# A nanobody against aspartate 1-decarboxylase

## The target and its site

Aspartate 1-decarboxylase is the enzyme that converts aspartate to β-alanine. The binder studied here was a nanobody of 116 residues.

Target sequence: MNISLLRTKIHRATVTGADLNYEGSVSICPDLIKASGLLMNERVDIYNCNNGARFSTYVIKGKKGEICLNGAAARHVQKGDLVIICSYCGLSMDEAKKHEPTVVFVNAKNKVTEKRKEDRKNNK

Starting nanobody: EVQLVESGGGLVQAGGSLRLSCAASGSVSSGDTLGWYRQAPGKQRVVVASIINDEHIYYSNSVKGRFTISRDNAKNTVYLQMNSLKPEDTAVYYCWLFTLDLRDYWGQGTQVTVSS

This is the structural model for those sequences.
Amino acid sequence: MNISLLRTKIHRATVTGADLNYEGSVSICPDLIKASGLLMNERVDIYNCNNGARFSTYVIKGKKGEICLNGAAARHVQKGDLVIICSYCGLSMDEAKKHEPTVVFVNAKNKVTEKRKEDRKNNK
Amino acid sequence: EVQLVESGGGLVQAGGSLRLSCAASGSVSSGDTLGWYRQAPGKQRVVVASIINDEHIYYSNSVKGRFTISRDNAKNTVYLQMNSLKPEDTAVYYCWLFTLDLRDYWGQGTQVTVSS
Repeated sequence: MNISLLRTKIHRATVTGADLNYEGSVSICPDLIKASGLLMNERVDIYNCNNGARFSTYVIKGKKGEICLNGAAARHVQKGDLVIICSYCGLSMDEAKKHEPTVVFVNAKNKVTEKRKEDRKNNK
Repeated sequence: EVQLVESGGGLVQAGGSLRLSCAASGSVSSGDTLGWYRQAPGKQRVVVASIINDEHIYYSNSVKGRFTISRDNAKNTVYLQMNSLKPEDTAVYYCWLFTLDLRDYWGQGTQVTVSS
């Protein structure tokens, strides 16, 4: 049986822009891409902590400090909103017991303040 | 487990004011979102206002400038001051909690009716 687990999360990043004129995506600061291990074009689920919107899009490389929602995704945010950006993976029960998701914490300027791996397995 | 209890709804004439309050019981972090949704007859439930850690406040465009959200973290209570009420504000208002583990909690709702 395979289950879906958190692969990586950028926790409460600040939206820096919303651009309706681009193809649907999220532009993410290169430092956050590196810290989170997100891949170009990877599907992410985004949760807007301010207005409750929940949507999916894919990752593209942005500018330093940038979190910009593009295309249809731009309708779900305003500049200054706090968002959680999650990627999930499918794992077997055995893999899930060993899995440690990456969690990236940021400040209001989208600079990494803490990076850790969370242990989600049951005790052996 | 979190429970949300709303109060303050009622019938009011257009141009009037109401103050809604919602007390949250259980474990609520200052970093969790507290706020209000409303559902007008025959329409979908939509966000009205929210507040996170007293720093991040959201208002929908339809209520901006008329409604004020505030939060008392010591009491785990969120308030919605609704001024200059219009008939189109008539709805059931729901207290909303969105937690850091991505769960939604809802109150039972309180009716607000604005007569012309």

Residues are numbered sequentially along each chain, without an antibody numbering scheme. Every structure and every effect on binding described here was predicted by computation, not measured.

The site on the target centred on a loop made of Cys49, Asn50 and Asn51, between strands carrying Tyr47 and Asn48 on one side and Gly52 and Arg54 on the other. Nearby lay the stretch from Gln78 to Leu82, along with Arg12, Ile84 and Asn123.

In the starting model, the nanobody's Thr33 (CDR1), Ser50 (CDR2) and Tyr37 (framework) hydrogen-bonded to the backbone of target Cys49, Asn50 and Asn51, respectively. Its Val47, Ile52, Tyr58, Trp96 and Phe98 packed around that loop. Farther out, binder Gly31, His56, Leu100, Leu102 and Asp104 met target Arg12, Leu82, His11, Tyr47 and Arg54, in that order.

Each design was compared with the reference, meaning the best design up to that point. All substitutions were in the nanobody.

## Around the target's Cys49 and Asn50

The first design, F98Y in CDR3, was predicted to bind more weakly than the start. Phe98 had packed against target Cys49 and Arg54, whereas the tyrosine variant could not be placed with confidence. Tyrosine adds only a hydroxyl at the ring tip, which may have lacked room or a hydrogen-bonding partner.

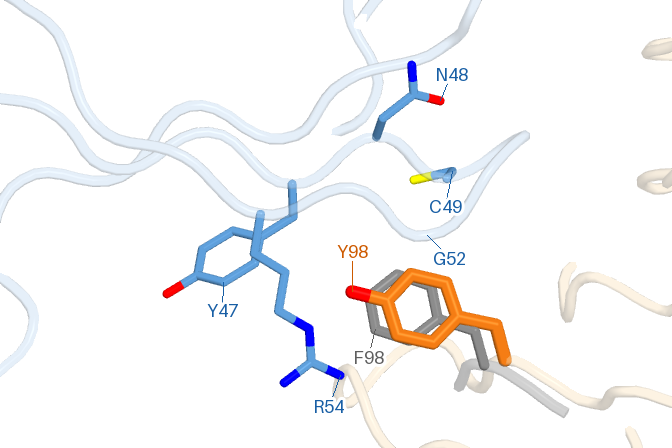
F98Y is shown near target Tyr47, Cys49 and Arg54, with the old side chain gray, the new one orange and target residues blue. These views use one predicted model apiece and draw its polar contacts as dashes; the description keeps to bonds found in a majority of the models.

Combining Y58H with F98E made the nanobody far less likely to bind, by the model. Tyr58 had rested on target Asn50 and Asn51, and Phe98 on Cys49 and Arg54; no reliable arrangement emerged after the change. Glutamate might seem a natural partner for Arg54, but it cannot supply a ring's packing surface. Either substitution could have caused the loss.

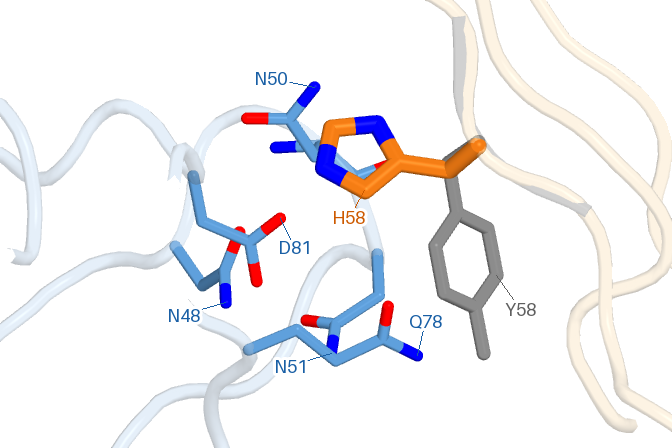
Y58H is shown near target Asn50, Asn51 and Asp81, with the variant laid onto the earlier design's pose.

The pair T33V and I52V was predicted to be harmful. Both original residues had engaged target Cys49, Thr33 by a hydrogen bond and Ile52 by packing, and the variant's position was uncertain. Valine lacks threonine's hydroxyl and is a carbon shorter than isoleucine, so each change could have loosened the hold on Cys49. The start remained the reference.

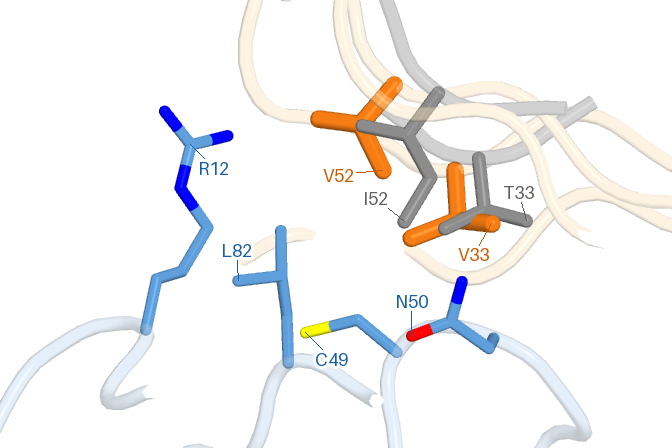
I52V and T33V are shown with target Arg12, Cys49, Asn50 and Leu82.

With Y58V and L102M, the nanobody was expected to be a stronger binder. Val58 kept the packing on target Asn50 but gave up Asn51. Met102 packed on target Tyr47, as leucine had, and added a backbone hydrogen bond to Arg54. Binder Ser50 also gained packing and a further hydrogen bond with Asn50, while the backbone of binder Tyr59 bonded to target Gln78. Removing the bulky ring may have let CDR2 settle closer, though the two effects were not separated. This design became the reference.

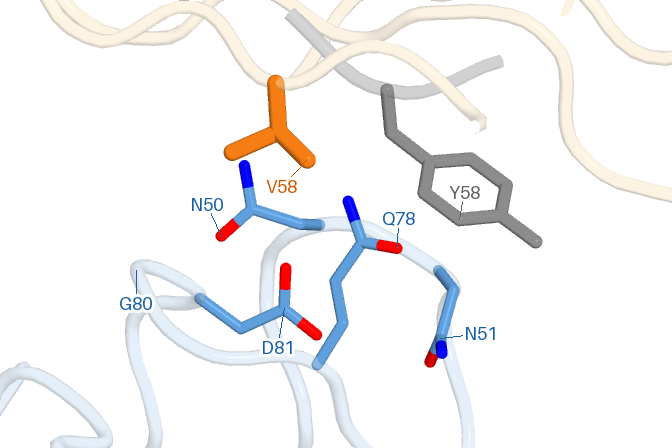
Y58V is shown with target Asn50, Asn51, Gln78 and Asp81.

Adding Y59F and F98W was predicted to be beneficial. Phe59 kept the backbone bond to target Gln78, which needs no side-chain hydroxyl. Trp98 packed on target Cys49 and Gly52, just as Phe98 did in the reference, and the salt bridge from binder Asp104 to target Arg54 disappeared. These contacts did not explain the gain, although the broader indole may have covered the patch better. Both substitutions were carried forward.

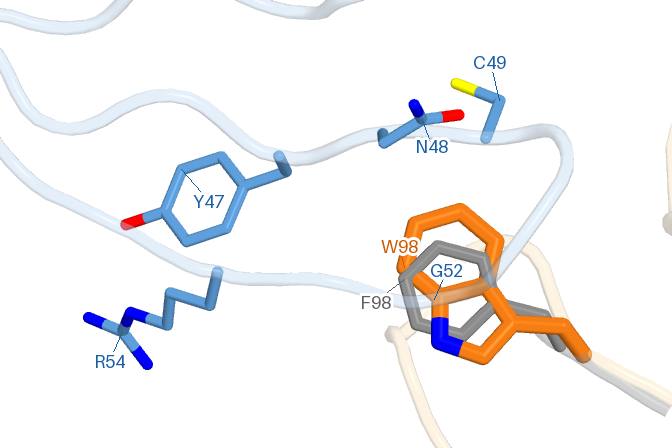
F98W is shown with target Tyr47, Cys49, Gly52 and Arg54.

## CDR2 and CDR3 along the target's asparagine loop

W96N was predicted to be strongly deleterious. Binder Trp96 had lain across target Asn50, Asn51 and Gly52, and with asparagine there the model found no dependable pose. Glycine leaves the backbone exposed to a flat ring, and a small amide probably could not replace that broad contact.

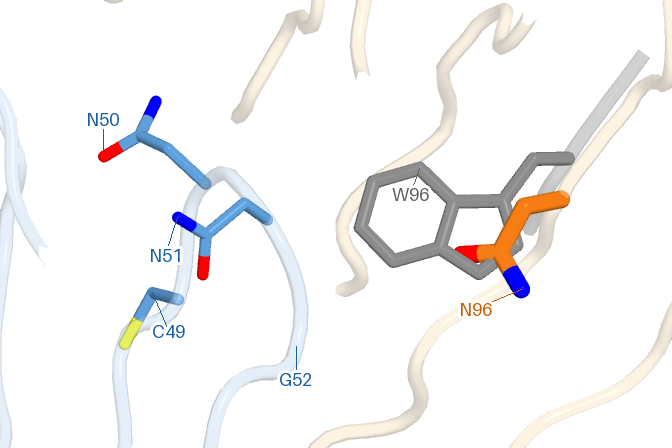
W96N is shown with target Cys49, Asn50, Asn51 and Gly52.

The reversion V58Y gave a design predicted to bind much more weakly. Valine had packed on target Asn50, while the tyrosine variant had no well-defined placement. Since the start had accommodated Tyr58, its fit apparently depended on the other substitutions made in the meantime.

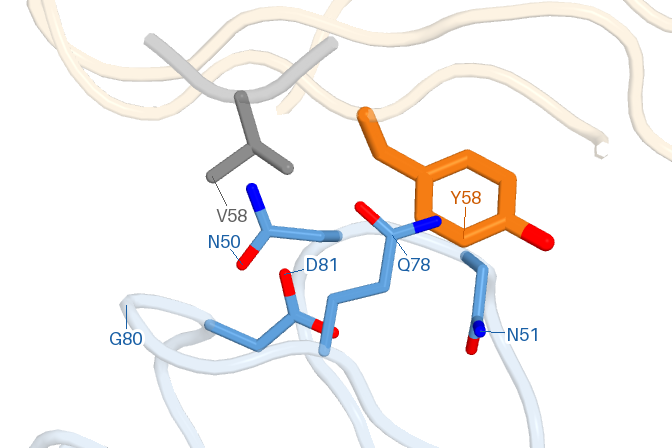
V58Y is shown with target Asn50, Asn51, Gln78 and Asp81.

A design carrying S50R and F59I was expected to be a far weaker binder. Binder Ser50 had nestled against target Asn50 and hydrogen-bonded to it, and the Phe59 backbone had bonded to Gln78. The new complex was too uncertain to read contacts from. A long, charged arginine plausibly crowded the space that suited serine, but Ile59 may have shared the blame.

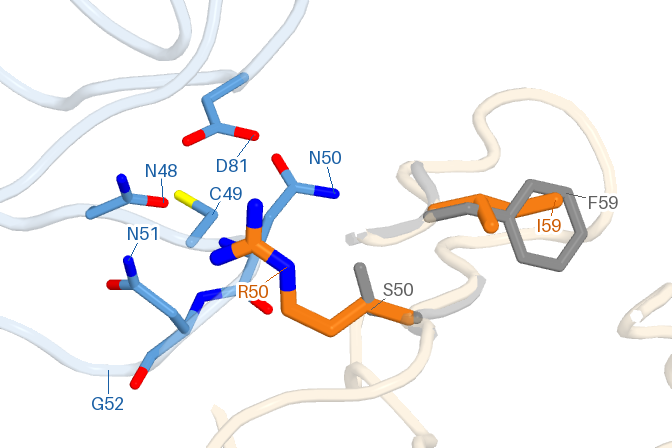
S50R and F59I are shown near target Asn50, Asn51 and Asp81, with the variant laid onto the earlier design's pose.

Together, W96R and M102I were predicted to be very harmful. They replaced the ring over target Asn50 to Gly52 and the methionine on Tyr47, leaving no convincing binding mode. Like asparagine, arginine lacks the indole's wide nonpolar face, although the branched isoleucine could also have fitted poorly.

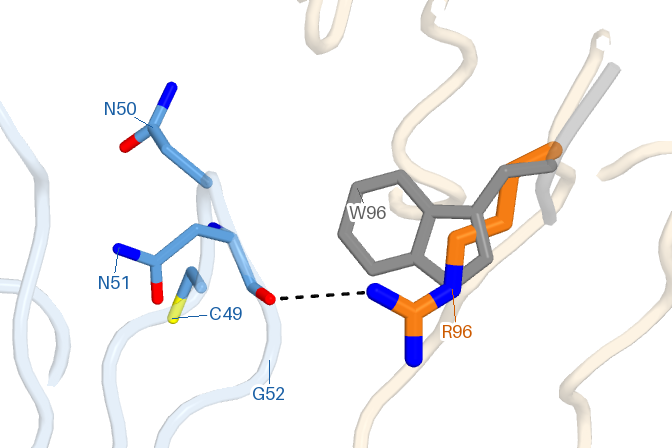
W96R is shown with target Cys49, Asn50, Asn51 and Gly52.

After T33Q and V58P, binding was much less likely, by the model. Thr33 had bonded to the backbone of target Cys49 and Val58 had touched Asn50, but the variant could not be docked reliably. Glutamine may have been too long for the former bond, and proline, lacking a backbone NH, may have distorted CDR2.

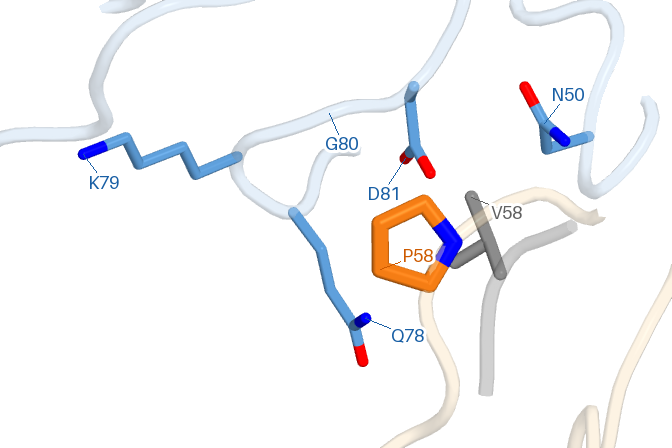
V58P is shown near target Asn50, Gln78 and Asp81, with the variant laid onto the earlier design's pose.

Reversing an earlier change with W98F was predicted to weaken binding. Phenylalanine kept target Cys49 but, in this model, lost Gly52, while the salt bridge between binder Asp104 and target Arg54 returned. This single substitution showed that Trp98 itself contributed, and suggested that its coverage was worth more than the salt bridge. The reference kept tryptophan.

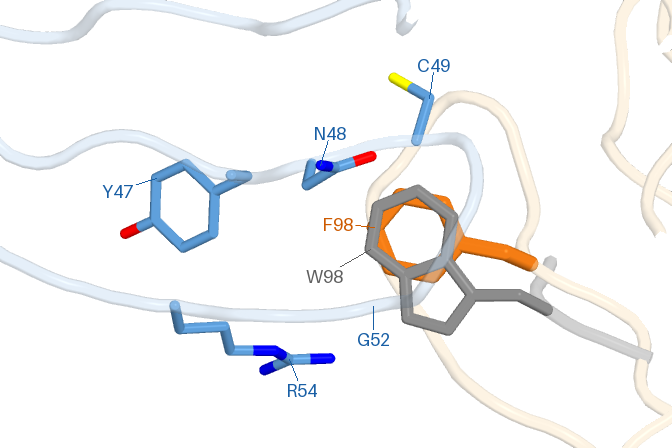
W98F is shown with target Tyr47, Cys49, Gly52 and Arg54.

## CDR2 and the target's Gln78 to Leu82 stretch

The combination of V58H and F59T was predicted to bind far more weakly. His58 packed on target Asn50 and Gln78 and made hydrogen bonds to Gln78 and Asp81. However, Thr59 only grazed Gln78, without the earlier backbone bond. Target Asn50 also lost its packing with binder Ser50 and its hydrogen bond with binder His56. The new bonds apparently did not repay that disruption, whichever substitution caused it.

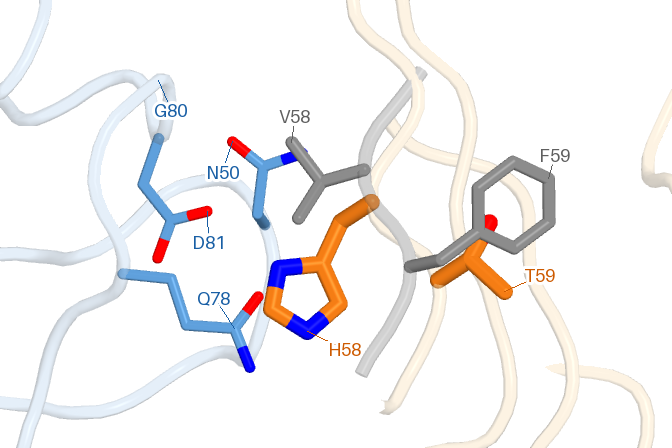
V58H and F59T are shown with target Asn50, Gln78, Gly80 and Asp81.

G31Y with H56M was predicted to be highly deleterious. The Gly31 backbone had bonded to target Arg12. His56 had hydrogen-bonded to target Asn50 and the Gly80 backbone while packing on Asp81 and Leu82. No trustworthy pose remained. Methionine cannot reproduce histidine's hydrogen bonding, and a tyrosine in place of glycine may have strained CDR1.

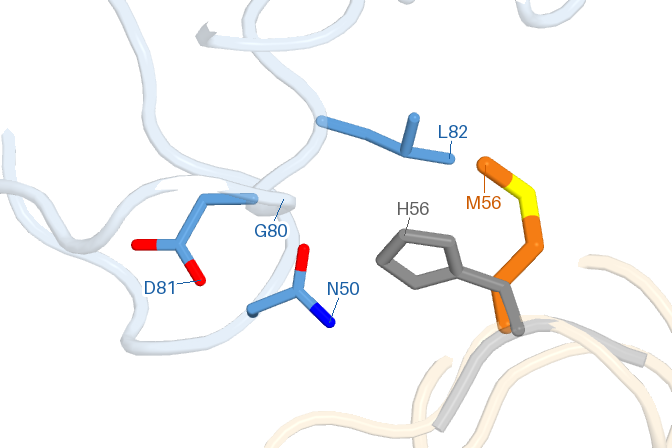
H56M is shown near target Asn50, Gly80, Asp81 and Leu82, with the variant laid onto the earlier design's pose.

The design with T33Y and V58I was expected to be a much weaker binder. Thr33 had held the backbone of target Cys49 and Val58 had packed on Asn50; the variant's orientation was unresolved. Isoleucine is a modest change from valine, so the large ring at position 33 was the likelier cause, though neither was tested alone.

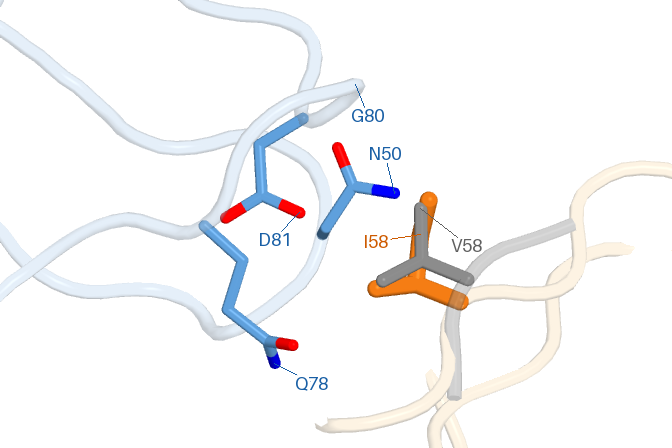
V58I is shown with target Asn50, Gln78, Gly80 and Asp81.

On its own, V58Q was predicted to make the nanobody bind more tightly. Gln58 retained valine's packing on target Asn50, extended it to Gly80, and hydrogen-bonded to Asp81 and the Lys79 backbone. Binder Trp98 also gained packing on target Tyr47. A slender, flexible side chain ending in an amide seemed able to reach these polar partners without displacing its neighbours. This design became the reference.

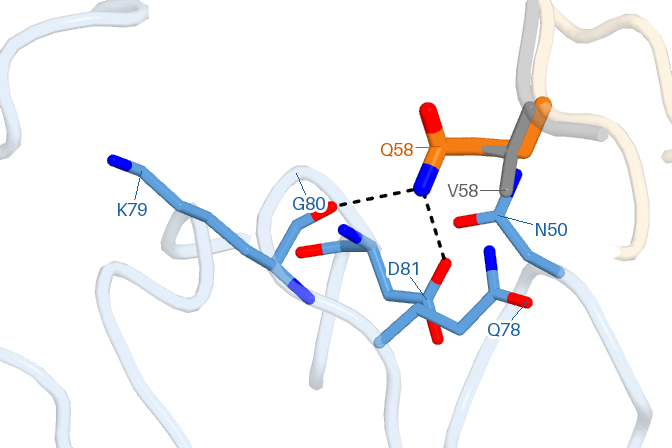
V58Q is shown with target Asn50, Lys79, Gly80 and Asp81.

## The rim near the target's Arg12 and Arg54

S29F and L100T were predicted to be neutral as a pair. Neither serine nor phenylalanine at position 29 made a lasting contact with the target. Leu100 had only brushed target Arg12 and Asn123, and threonine brushed Arg12 alone. Such peripheral positions probably had little to gain or lose, and the reference was retained.

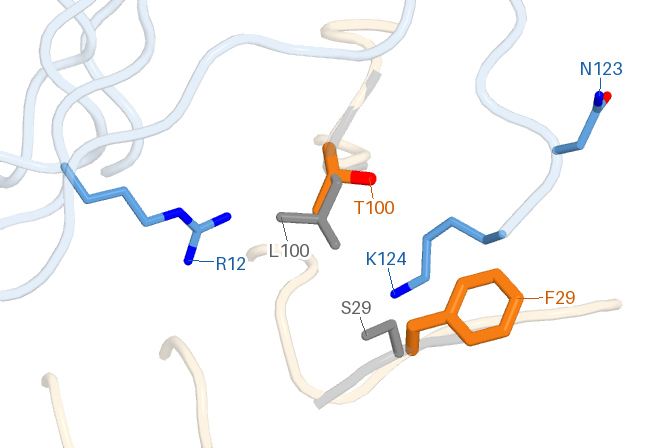
L100T and S29F are shown with target Arg12, Asn123 and Lys124.

Pairing L34M with L100T was predicted to be harmless but no improvement. Position 34 stayed clear of the target with either side chain, and Thr100 again made only a glancing contact with target Arg12. Neither substitution was kept.

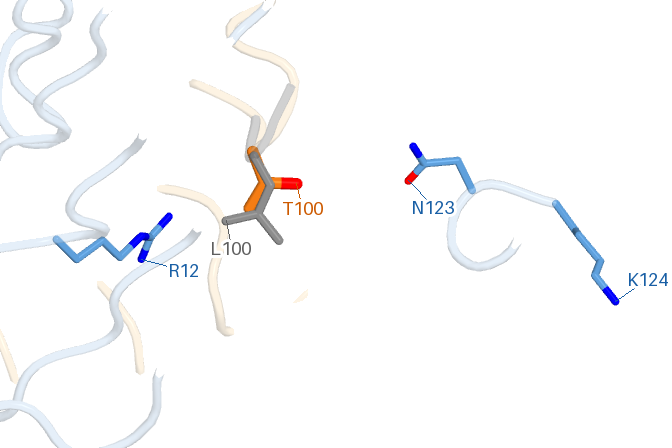
L100T is shown with target Arg12, Asn123 and Lys124.

With S30D and D104F, the nanobody was less likely to bind, by the model. Position 30 had no stable target contact before or after, and Asp104 had none in the reference. Phe104 packed on target Gly52 and binder Thr33 gained packing on Cys49, but the Met102 backbone lost its bond to target Arg54. The new ring may have shifted CDR3, although an effect of the added charge at position 30 could not be excluded.

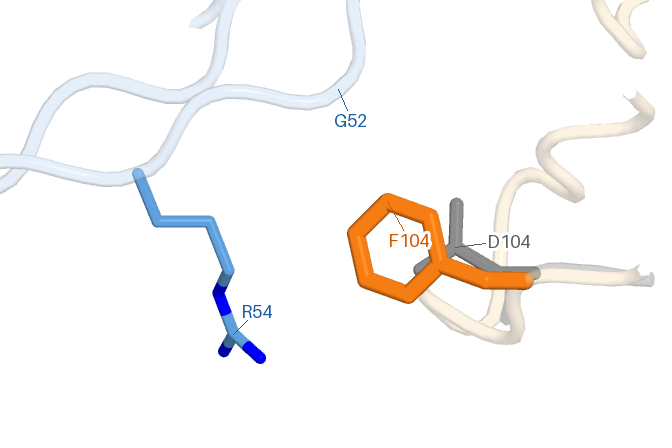
D104F is shown with target Gly52 and Arg54.

## The whole interface

The best design overall was the reference established by V58Q, which differed from the start by Y58Q, Y59F, F98W and L102M. It was predicted to bind far more tightly than the start, with moderate confidence in the modelled interface.

Final nanobody: EVQLVESGGGLVQAGGSLRLSCAASGSVSSGDTLGWYRQAPGKQRVVVASIINDEHIQFSNSVKGRFTISRDNAKNTVYLQMNSLKPEDTAVYYCWLWTLDMRDYWGQGTQVTVSS

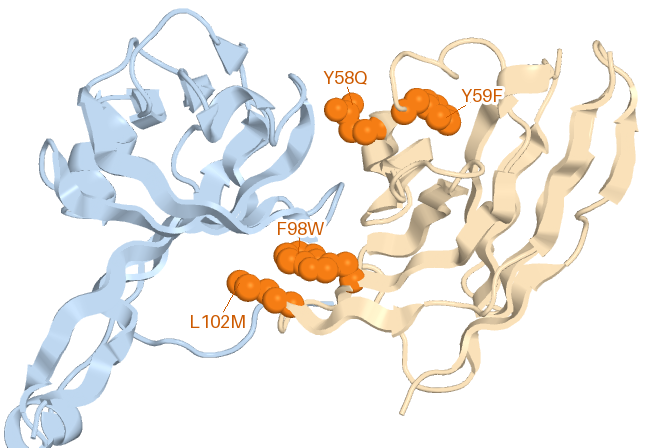
The whole final complex is shown with the target pale blue, the binder pale orange and the side chains that differ from the start as orange spheres.

The predictions favored a binder that enclosed the target's Cys49 to Gly52 segment with broad rings and short polar side chains. Tryptophan was preferred at binder positions 96 and 98, each supported by single substitutions. Thr33, Ser50 and Tyr37 bonded to the loop's backbone, with Val47 and Ile52 packing alongside. Toward the target's Gln78 to Leu82 stretch, the predictions favored glutamine at position 58, flanked by the hydrogen-bonding His56 and an aromatic residue at 59. Met102 covered target Tyr47, and the backbones of Met102 and Gly31 held target Arg54 and Arg12. Support for the side chains at 31, 33, 50, 52, 56, 59 and 102 came only from paired changes, and those at 37 and 47 were never varied.

The predictions argued against replacing either tryptophan with a smaller or charged residue, restoring tyrosine at 58, and, less certainly, enlarging positions 33 and 50. The changes tried at 29, 34 and 100 offered little. Extra contacts were favored when the existing hold on the target's central loop and its neighbours was preserved.